# Reading the interface of a minibinder for a YigZ family protein

Target, a YigZ family protein from Mycoplasmatota (possibly a single domain of it): MNYIAYDEYIEKKSKFIGLKYIIKSKDNVEYIIKKLWEEHKKARHIVYAYIIGNEQNYTGSYNEDREPNGTAAKPMYNLLLKKKMFNTLVVVVRYFGGTKLGAGKLLRAYIKAYKSFI

Starting minibinder, 72 residues: EPTEPSTAEQALAQLRRARGGTPISVGIAFWYAFQVGGVSREELRALAEASLDDPRPDVRNIARRNLRRLAQ

The predicted pose of the binder on its target:
């Protein structure tokens, strides 16, 4: 499975890579995340959020992948719901650049990696 | 996948190889080349300019971002 949108952002030497996928099932999500970890073994975090179904009957989840709760995946999940982006997975792959970001800057850096396609 | 280079020479060799790979790998290889220090600006610009004609829009966008970074 291949992504349909790509963006990236650099903040204080950390790199954030945003990816969007069309999905039909949770099995697609599991496969994509597994392949991303296999490809990006040196990534610090792979965070994601998805929803599947339609407005009347959907399921979804998000994974912060050890980022502080509410800084990365949860905002992505909330945006997917607000914009009714069903059958969509959004992922951000983060490489750590050696400089810590405060919580506000971290949230904004993640948003800049996906705002062009959510 | 690009890995953290120890020298500017390793970073450039890795970047040249990565251009045949995925857009993600291209972006990471450029990022490592800036991180390691000592990489020739002229060589980075040439590699980024060569990527402006890549058939993949994401690679062209990566090229433009890196050219902008080099202009600063």
């Amino acid at each position: 499975m291949n992504y349909i949108a790509y963006d990236e952002y650099i903040e204080k030497k950390s790199k954030f890579i945003g990816l969007k996928y069309i999905i039909k099932s949770k099995d697609n999500v599991e496969y994509i995340i597994k392949k991303l970890w296999e490809e990006h073994k040196k990534a610090r975090h792979i965070v994601y959020a998805y929803i599947i179904g339609n407005e009347q009957n959907y399921t979804g989840s998000y994974n912060e992948d050890r980022e502080p709760n509410g800084t990365a995946a949860k905002p992505m999940y909330n945006l997917l719901l607000k914009k009714k982006m069903f059958n969509t997975l959004v992922v951000v792959v983060r490489y750590f650049g050696g400089t810590k970001l405060g919580a506000g800057k971290l949230l904004r850096a993640y948003i800049k990696a996906y705002k062009s396609f959510i | 996948e690009p890995t953290e280079p120890s020298t500017a020479e390793q970073a450039l060799a890795q970047l040249r190889r990565a251009r045949g790979g995925t857009p993600i790998s291209v972006g990471i290889a450029f990022w490592y080349a800036f991180q390691v220090g000592g990489v020739s600006r002229e060589e980075l610009r040439a590699l980024a300019e060569a990527s402006l004609d890549d058939p993949r829009p994401d690679v062209r966008n990566i090229a433009r971002r890196n050219l902008r970074r080099l202009a600063q």

The site spans target strands carrying Y6, D7, E8, I10, K15, I17, L19 and Y95, along with helical E39 and loop residues such as Y3, K13, H40 and F96. The starting binder meets it with I24, I28 and W31 on helix 2, with D58, I62, R65 and R69 on helix 4, and with E1 in its N-terminal loop.

All structures and outcomes here are computed rather than measured, with each swap judged by how a model rates the predicted interface. Swaps are always in the binder, and each design is compared with its parent, the best design so far.

## 1. P23V/I24D

What happens when P23V/I24D changes two neighbours in helix 2?

The design is a much poorer predicted binder, with no reliable placement on the target. In the parent, P23 only grazes target Y3 and Y6, while I24 nestles against target Y6, I17, L19 and H40. Burying a charge in that largely nonpolar patch is probably costly, though P23V may contribute.

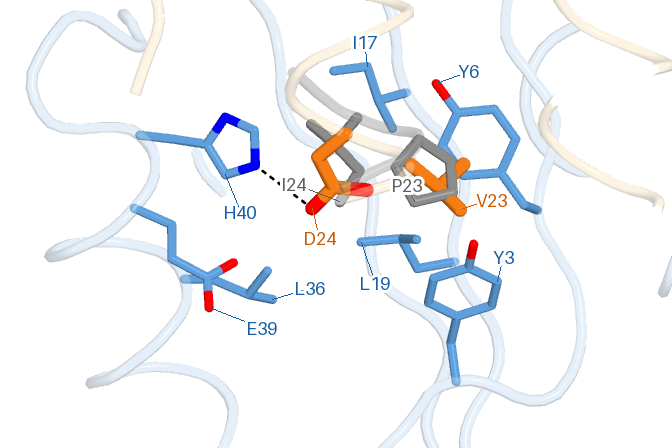
P23V/I24D near target Y3, Y6, I17, L19 and H40, with old side chains gray, new ones orange and target residues blue. Throughout, dashed lines are the polar contacts of just the one model drawn; the description keeps to bonds found in a majority of the models.

## 2. T22F/P23V/I62V

How does T22F/P23V/I62V fare, with hydrophobic swaps in a loop, helix 2 and helix 4?

It makes a far poorer predicted binder, whose position is uncertain. The parent's T22 and P23 hardly reach the target, but I62 rests on target Y6. Valine offers that ring less surface, and phenylalanine adds bulk near target E39. Their effects cannot be separated here.

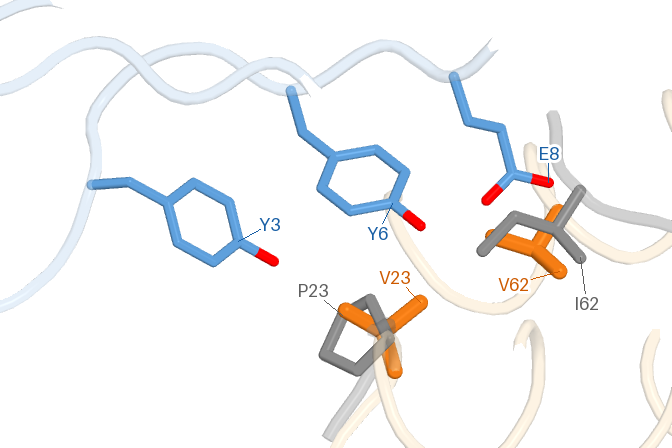
P23V and I62V beside target Y3, Y6 and E8.

## 3. E1D

Does E1D, a shorter acid at the N-terminus, make a difference?

Predicted binding is about the same, so the parent stays. Binder E1 lies against target E39 and hydrogen-bonds to the backbone of target H40, whereas D1 only brushes target E39 and K41. Elsewhere, binder I28 gains target K15 and binder W31 loses target F96. The terminal hydrogen bond seems to be worth little, perhaps because chain ends are mobile.

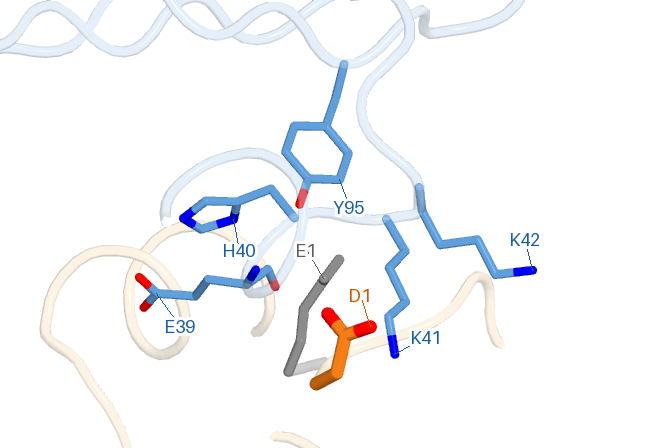
E1D with target E39, H40, K41 and K42.

## 4. I24K

What does I24K do by bringing a positive charge to helix 2?

The result is a much poorer predicted binder, which the model cannot place with confidence. This lone swap shows that position 24 matters. Isoleucine's branched hydrocarbon suits target Y6, I17 and L19, while lysine would probably have to pull its charged tip out of water to sit there.

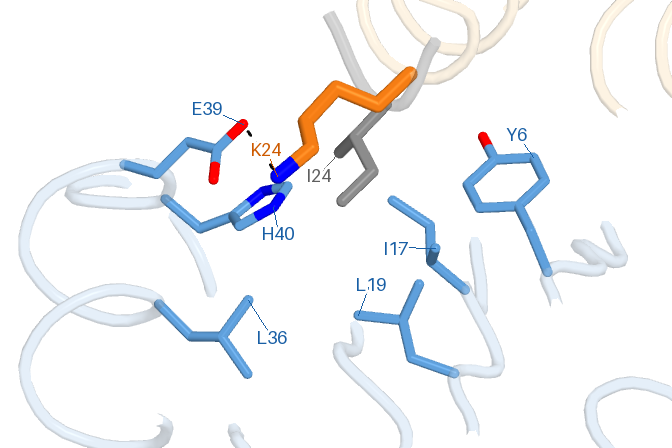
I24K among target Y6, I17, L19 and H40.

## 5. P23L/D58A/R69E

What comes of P23L/D58A/R69E, which replaces a helix 2 proline and alters two charges on helix 4?

A far poorer predicted binder emerges, with no dependable pose. In the parent, D58 hydrogen-bonds to target Y3 and touches target Y6, and R69 leans on target I10. Alanine cannot make that hydrogen bond, and glutamate is shorter than arginine and opposite in charge. Any of the swaps could be responsible.

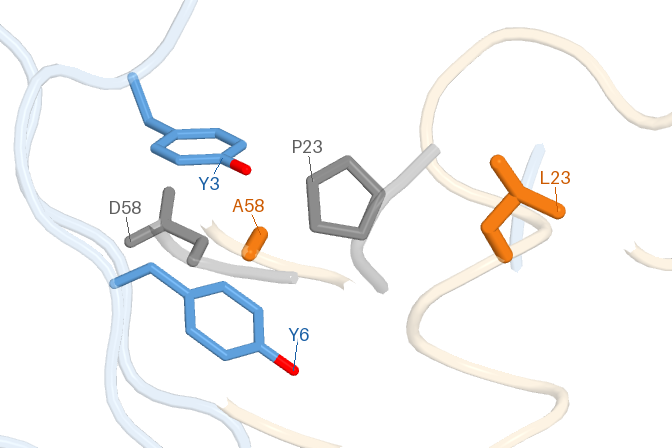
P23L and D58A, laid onto the parent's pose, near target Y3 and Y6.

## 6. I28M/W31A/R65K

How does the binder respond to I28M/W31A/R65K across helices 2 and 4?

It becomes a much poorer predicted binder, and its placement is unresolved. The parent's W31 spreads over target I10, K13, S14, K15, Y95 and F96, which alanine is too small to cover. That is a likely cause, but the other swaps also alter interface residues: I28 meets target I17 and Y95, and R65 forms a salt bridge with target D7.

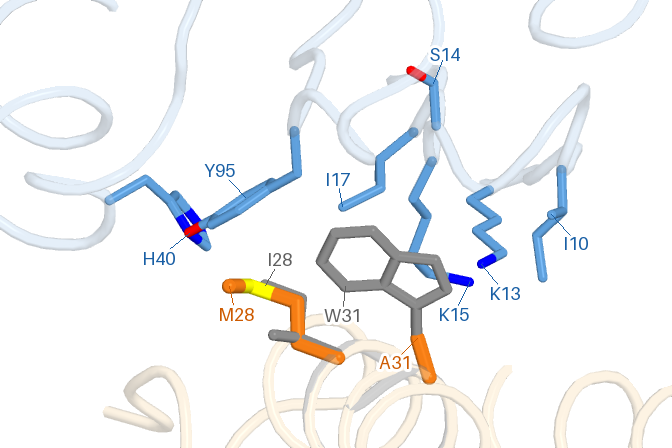
I28M and W31A, laid onto the parent's pose, with target I10, K13, K15, I17 and Y95.

## 7. P23S/I28V/R69Y

Where does P23S/I28V/R69Y lead, with smaller residues on helix 2 and a ring on helix 4?

It leads to a far poorer predicted binder. With no trustworthy pose, the cause stays open. Serine adds polarity and flexibility near target Y3 and Y6, valine trims the side chain facing target I17 and Y95, and tyrosine replaces a flexible arginine against target I10.

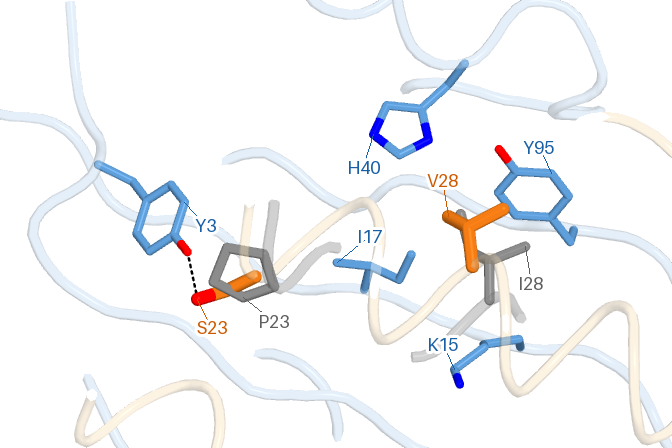
P23S and I28V with target Y3, K15, I17 and Y95.

## 8. E1D/S6K

What is the effect of E1D/S6K, both in the N-terminal loop?

The design is neither a better nor a poorer predicted binder to any clear degree, and it is not kept. Binder D1 again gives up the hydrogen bond to the target H40 backbone. Position 6 has no lasting contact as serine or lysine, which fits the lack of change.

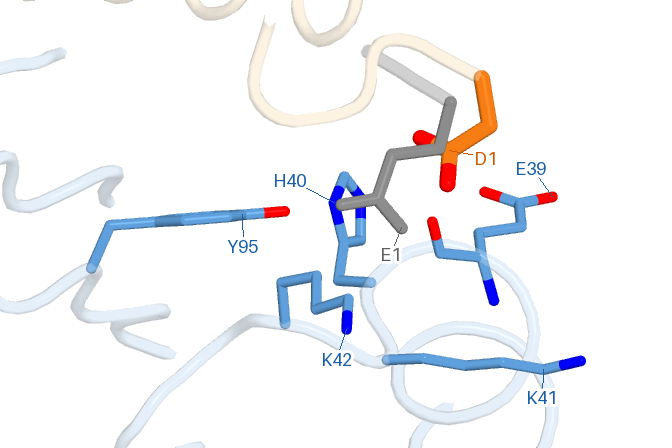
E1D beside target E39, H40 and K41.

## 9. G27S

What follows when G27S adds a small side chain to helix 2?

This is a better predicted binder, and it becomes the parent. Binder G27 scarcely touches target Y6, E8 and K15, but S27 hydrogen-bonds to each. A hydroxyl can both donate and accept hydrogen bonds, so serine appears to satisfy these polar neighbours while needing little room.

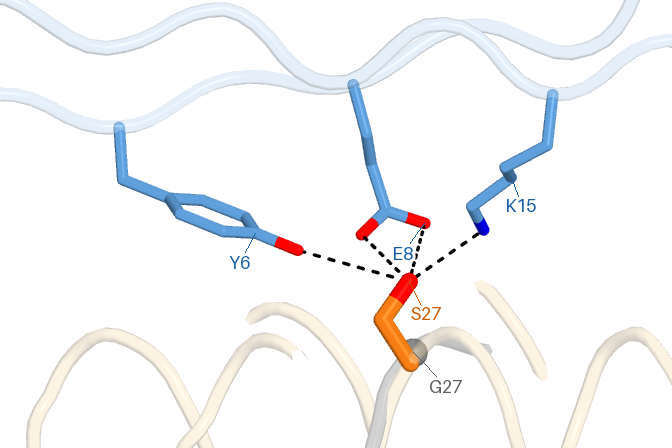
G27S with target Y6, E8 and K15.

## 10. E1Y/W31Q

How does E1Y/W31Q perform, adding an aromatic residue at the terminus and removing one from helix 2?

It is a much poorer predicted binder and lacks a convincing pose. The parent's W31 lies against target I10, K13, K15, Y95 and F96 and hydrogen-bonds to the target K13 backbone. Glutamine can donate a hydrogen bond but has no broad ring face. That is the likelier cause, although E1Y is not tested alone.

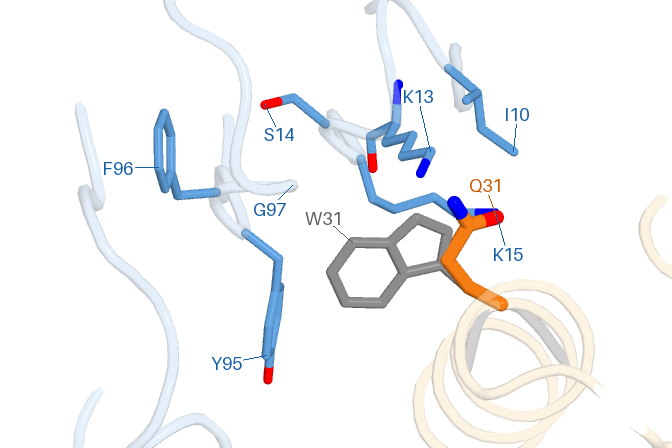
W31Q, laid onto the parent's pose, among target I10, K13, K15, Y95 and F96.

## 11. I28V/D53R/N66T

What does I28V/D53R/N66T yield, with one swap each in helices 2, 3 and 4?

It yields a better predicted binder, and all three swaps carry forward. Binder V28 keeps target Y95 but lets go of target I17, while positions 53 and 66 make no steady contact before or after. Elsewhere, binder T3 now meets target K42 and binder Q35 meets target K13. The binder may settle a little differently, but no single swap can take the credit.

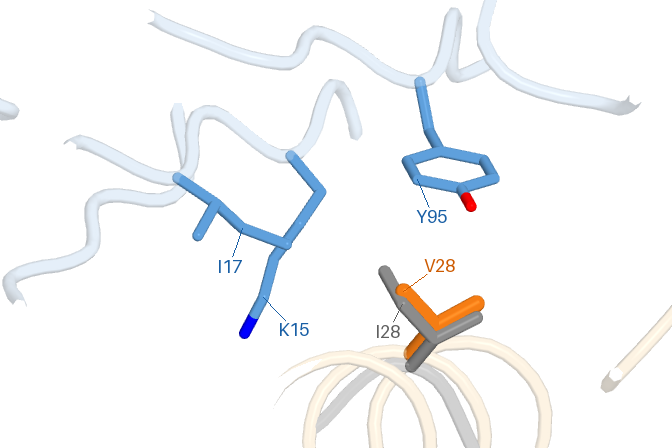
I28V near target K15, I17 and Y95.

## 12. I24D/V28I/P55Y

What happens when I24D/V28I/P55Y changes helix 2 and a later loop?

The design is a far poorer predicted binder. Binder D24 hydrogen-bonds to target Y3 and H40, but loses target L19 and sits close to the negative charge of target E39. Binder I28 regains target I17, and Y55 has no steady contact. The N-terminal loop also loses its hold on target H40, K41 and K42. The new hydrogen bonds probably fail to repay the repulsion and lost packing, though the swaps are not separated.

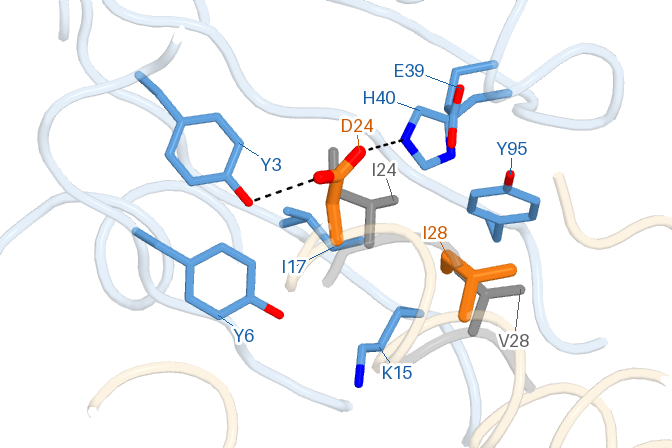
I24D and V28I with target Y3, I17, E39, H40 and Y95.

## 13. I62V

Does I62V, which removes one carbon from helix 4, change the prediction?

Yes, it gives a much poorer predicted binder. V62 still rests on target Y6, and binder I24 gains contact with that ring. Meanwhile, binder E1 loses its hydrogen bonds to the target H40 and K41 backbone, and binder T3 leaves target K42. The shorter side chain may shift the whole binder, but the contacts do not fully explain so large a drop.

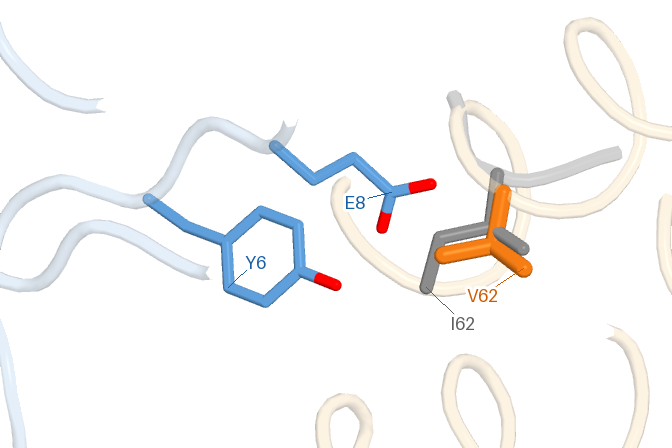
I62V beside target Y6 and E8.

## 14. E1D/P57I

How does E1D/P57I fare, pairing the shorter terminal acid with a swap in helix 4?

A better predicted binder results, and it is the new parent. Binder D1 only skims target E39, H40 and K41, without the hydrogen bonds of E1, and position 57 has no steady contact either way. The contacts do not explain the gain. Since E1D is neutral in earlier designs, P57I may be helping through the binder's own backbone.

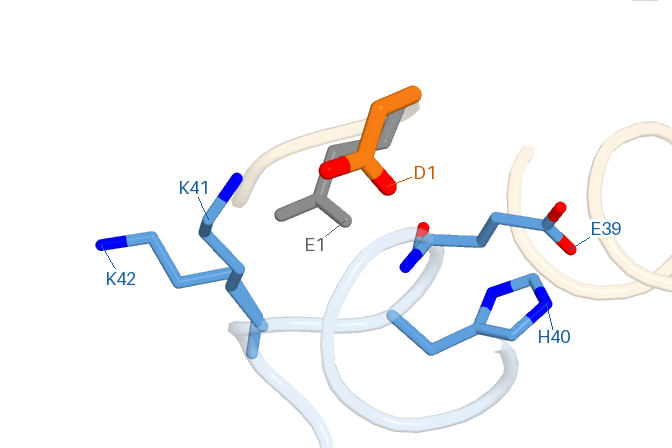
E1D near target E39, H40, K41 and K42.

## 15. D1E/S27G/Q35N

What comes of D1E/S27G/Q35N, which restores two starting residues and shortens an amide on helix 2?

It is a far poorer predicted binder. G27 loses the serine's hydrogen bonds to target E8 and K15, a plausible cause given design 9. Binder N35 hydrogen-bonds to the backbone of target K13, where Q35 reaches that of target G97, and this may matter too. Binder E1 makes only glancing contacts, and binder T3 loses target K42.

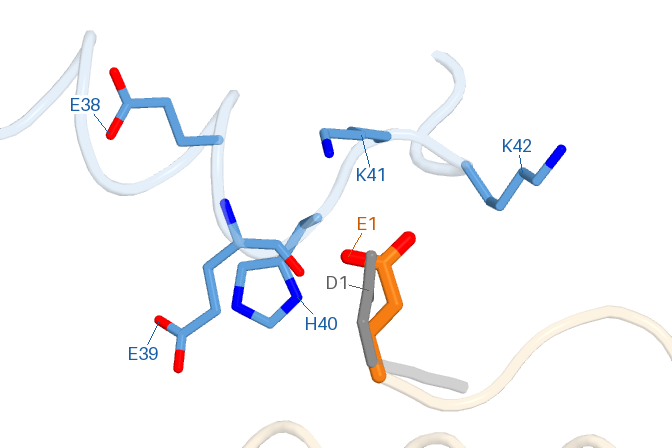
D1E with target E38, E39, H40, K41 and K42.

## 16. W31V

What does W31V do by putting a smaller hydrophobic residue on helix 2?

It produces a much poorer predicted binder, with no reliable pose. The parent's W31 covers target I10, K13, K15, Y95, F96 and G97 and hydrogen-bonds to the target K13 backbone. Valine has neither that reach nor a side-chain donor, so this isolated swap suggests that being hydrophobic is not enough here.

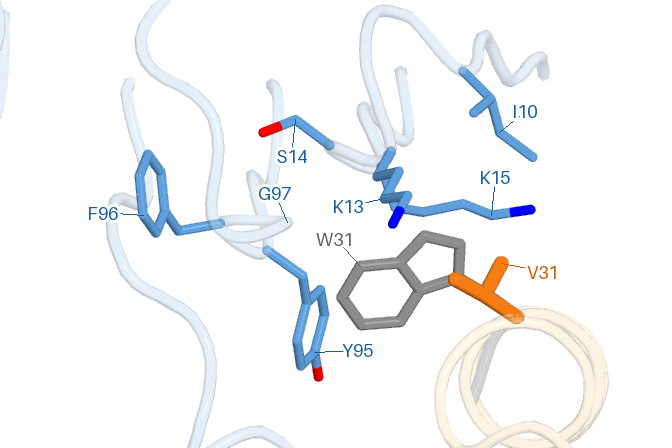
W31V, laid onto the parent's pose, among target I10, K13, K15, Y95, F96 and G97.

## What this target wants

The best design overall is design 14, which carries E1D/G27S/I28V/D53R/P57I/N66T. It is a far better predicted binder than the start, and its interface is modelled with confidence.

Final sequence: DPTEPSTAEQALAQLRRARGGTPISVSVAFWYAFQVGGVSREELRALAEASLRDPRIDVRNIARRTLRRLAQ

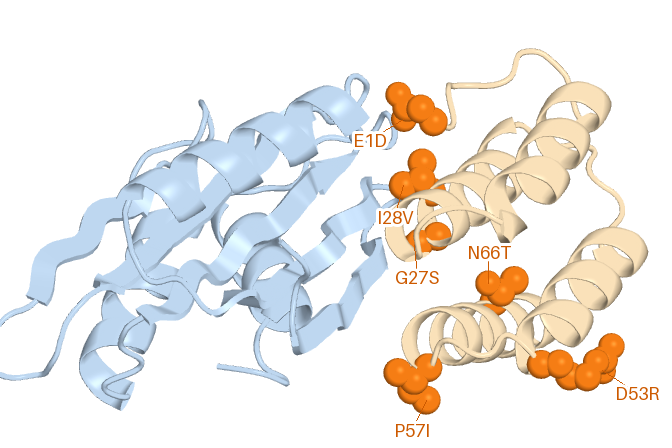
The whole final complex, with the target pale blue, the binder pale orange and side chains that differ from the start as orange spheres.

On helix 2, the predictions favor a branched hydrophobic residue at 24 against target I17, L19 and H40, a small hydroxyl at 27 for target E8 and K15, and tryptophan at 31 across target I10, K13, K15, Y95 and F96. Single swaps support each of these. The best design also sets V28 on target Y95 and Q35 by target K13 and G97, though neither is tested alone.

On helix 4, they favor isoleucine over valine at 62, against target Y6. Binder D58 supplies a hydrogen bond to target Y3, and binder R65 a salt bridge with target D7. Both seem worth keeping, although the evidence comes from combined swaps. Position 1 accepts either acid.

The predictions argue against a charge of either sign at 24, glycine at 27, and smaller side chains at 31 or 62. Every design that replaces binder P23 is also a much poorer predicted binder, but always alongside other swaps, so the proline's own role remains uncertain.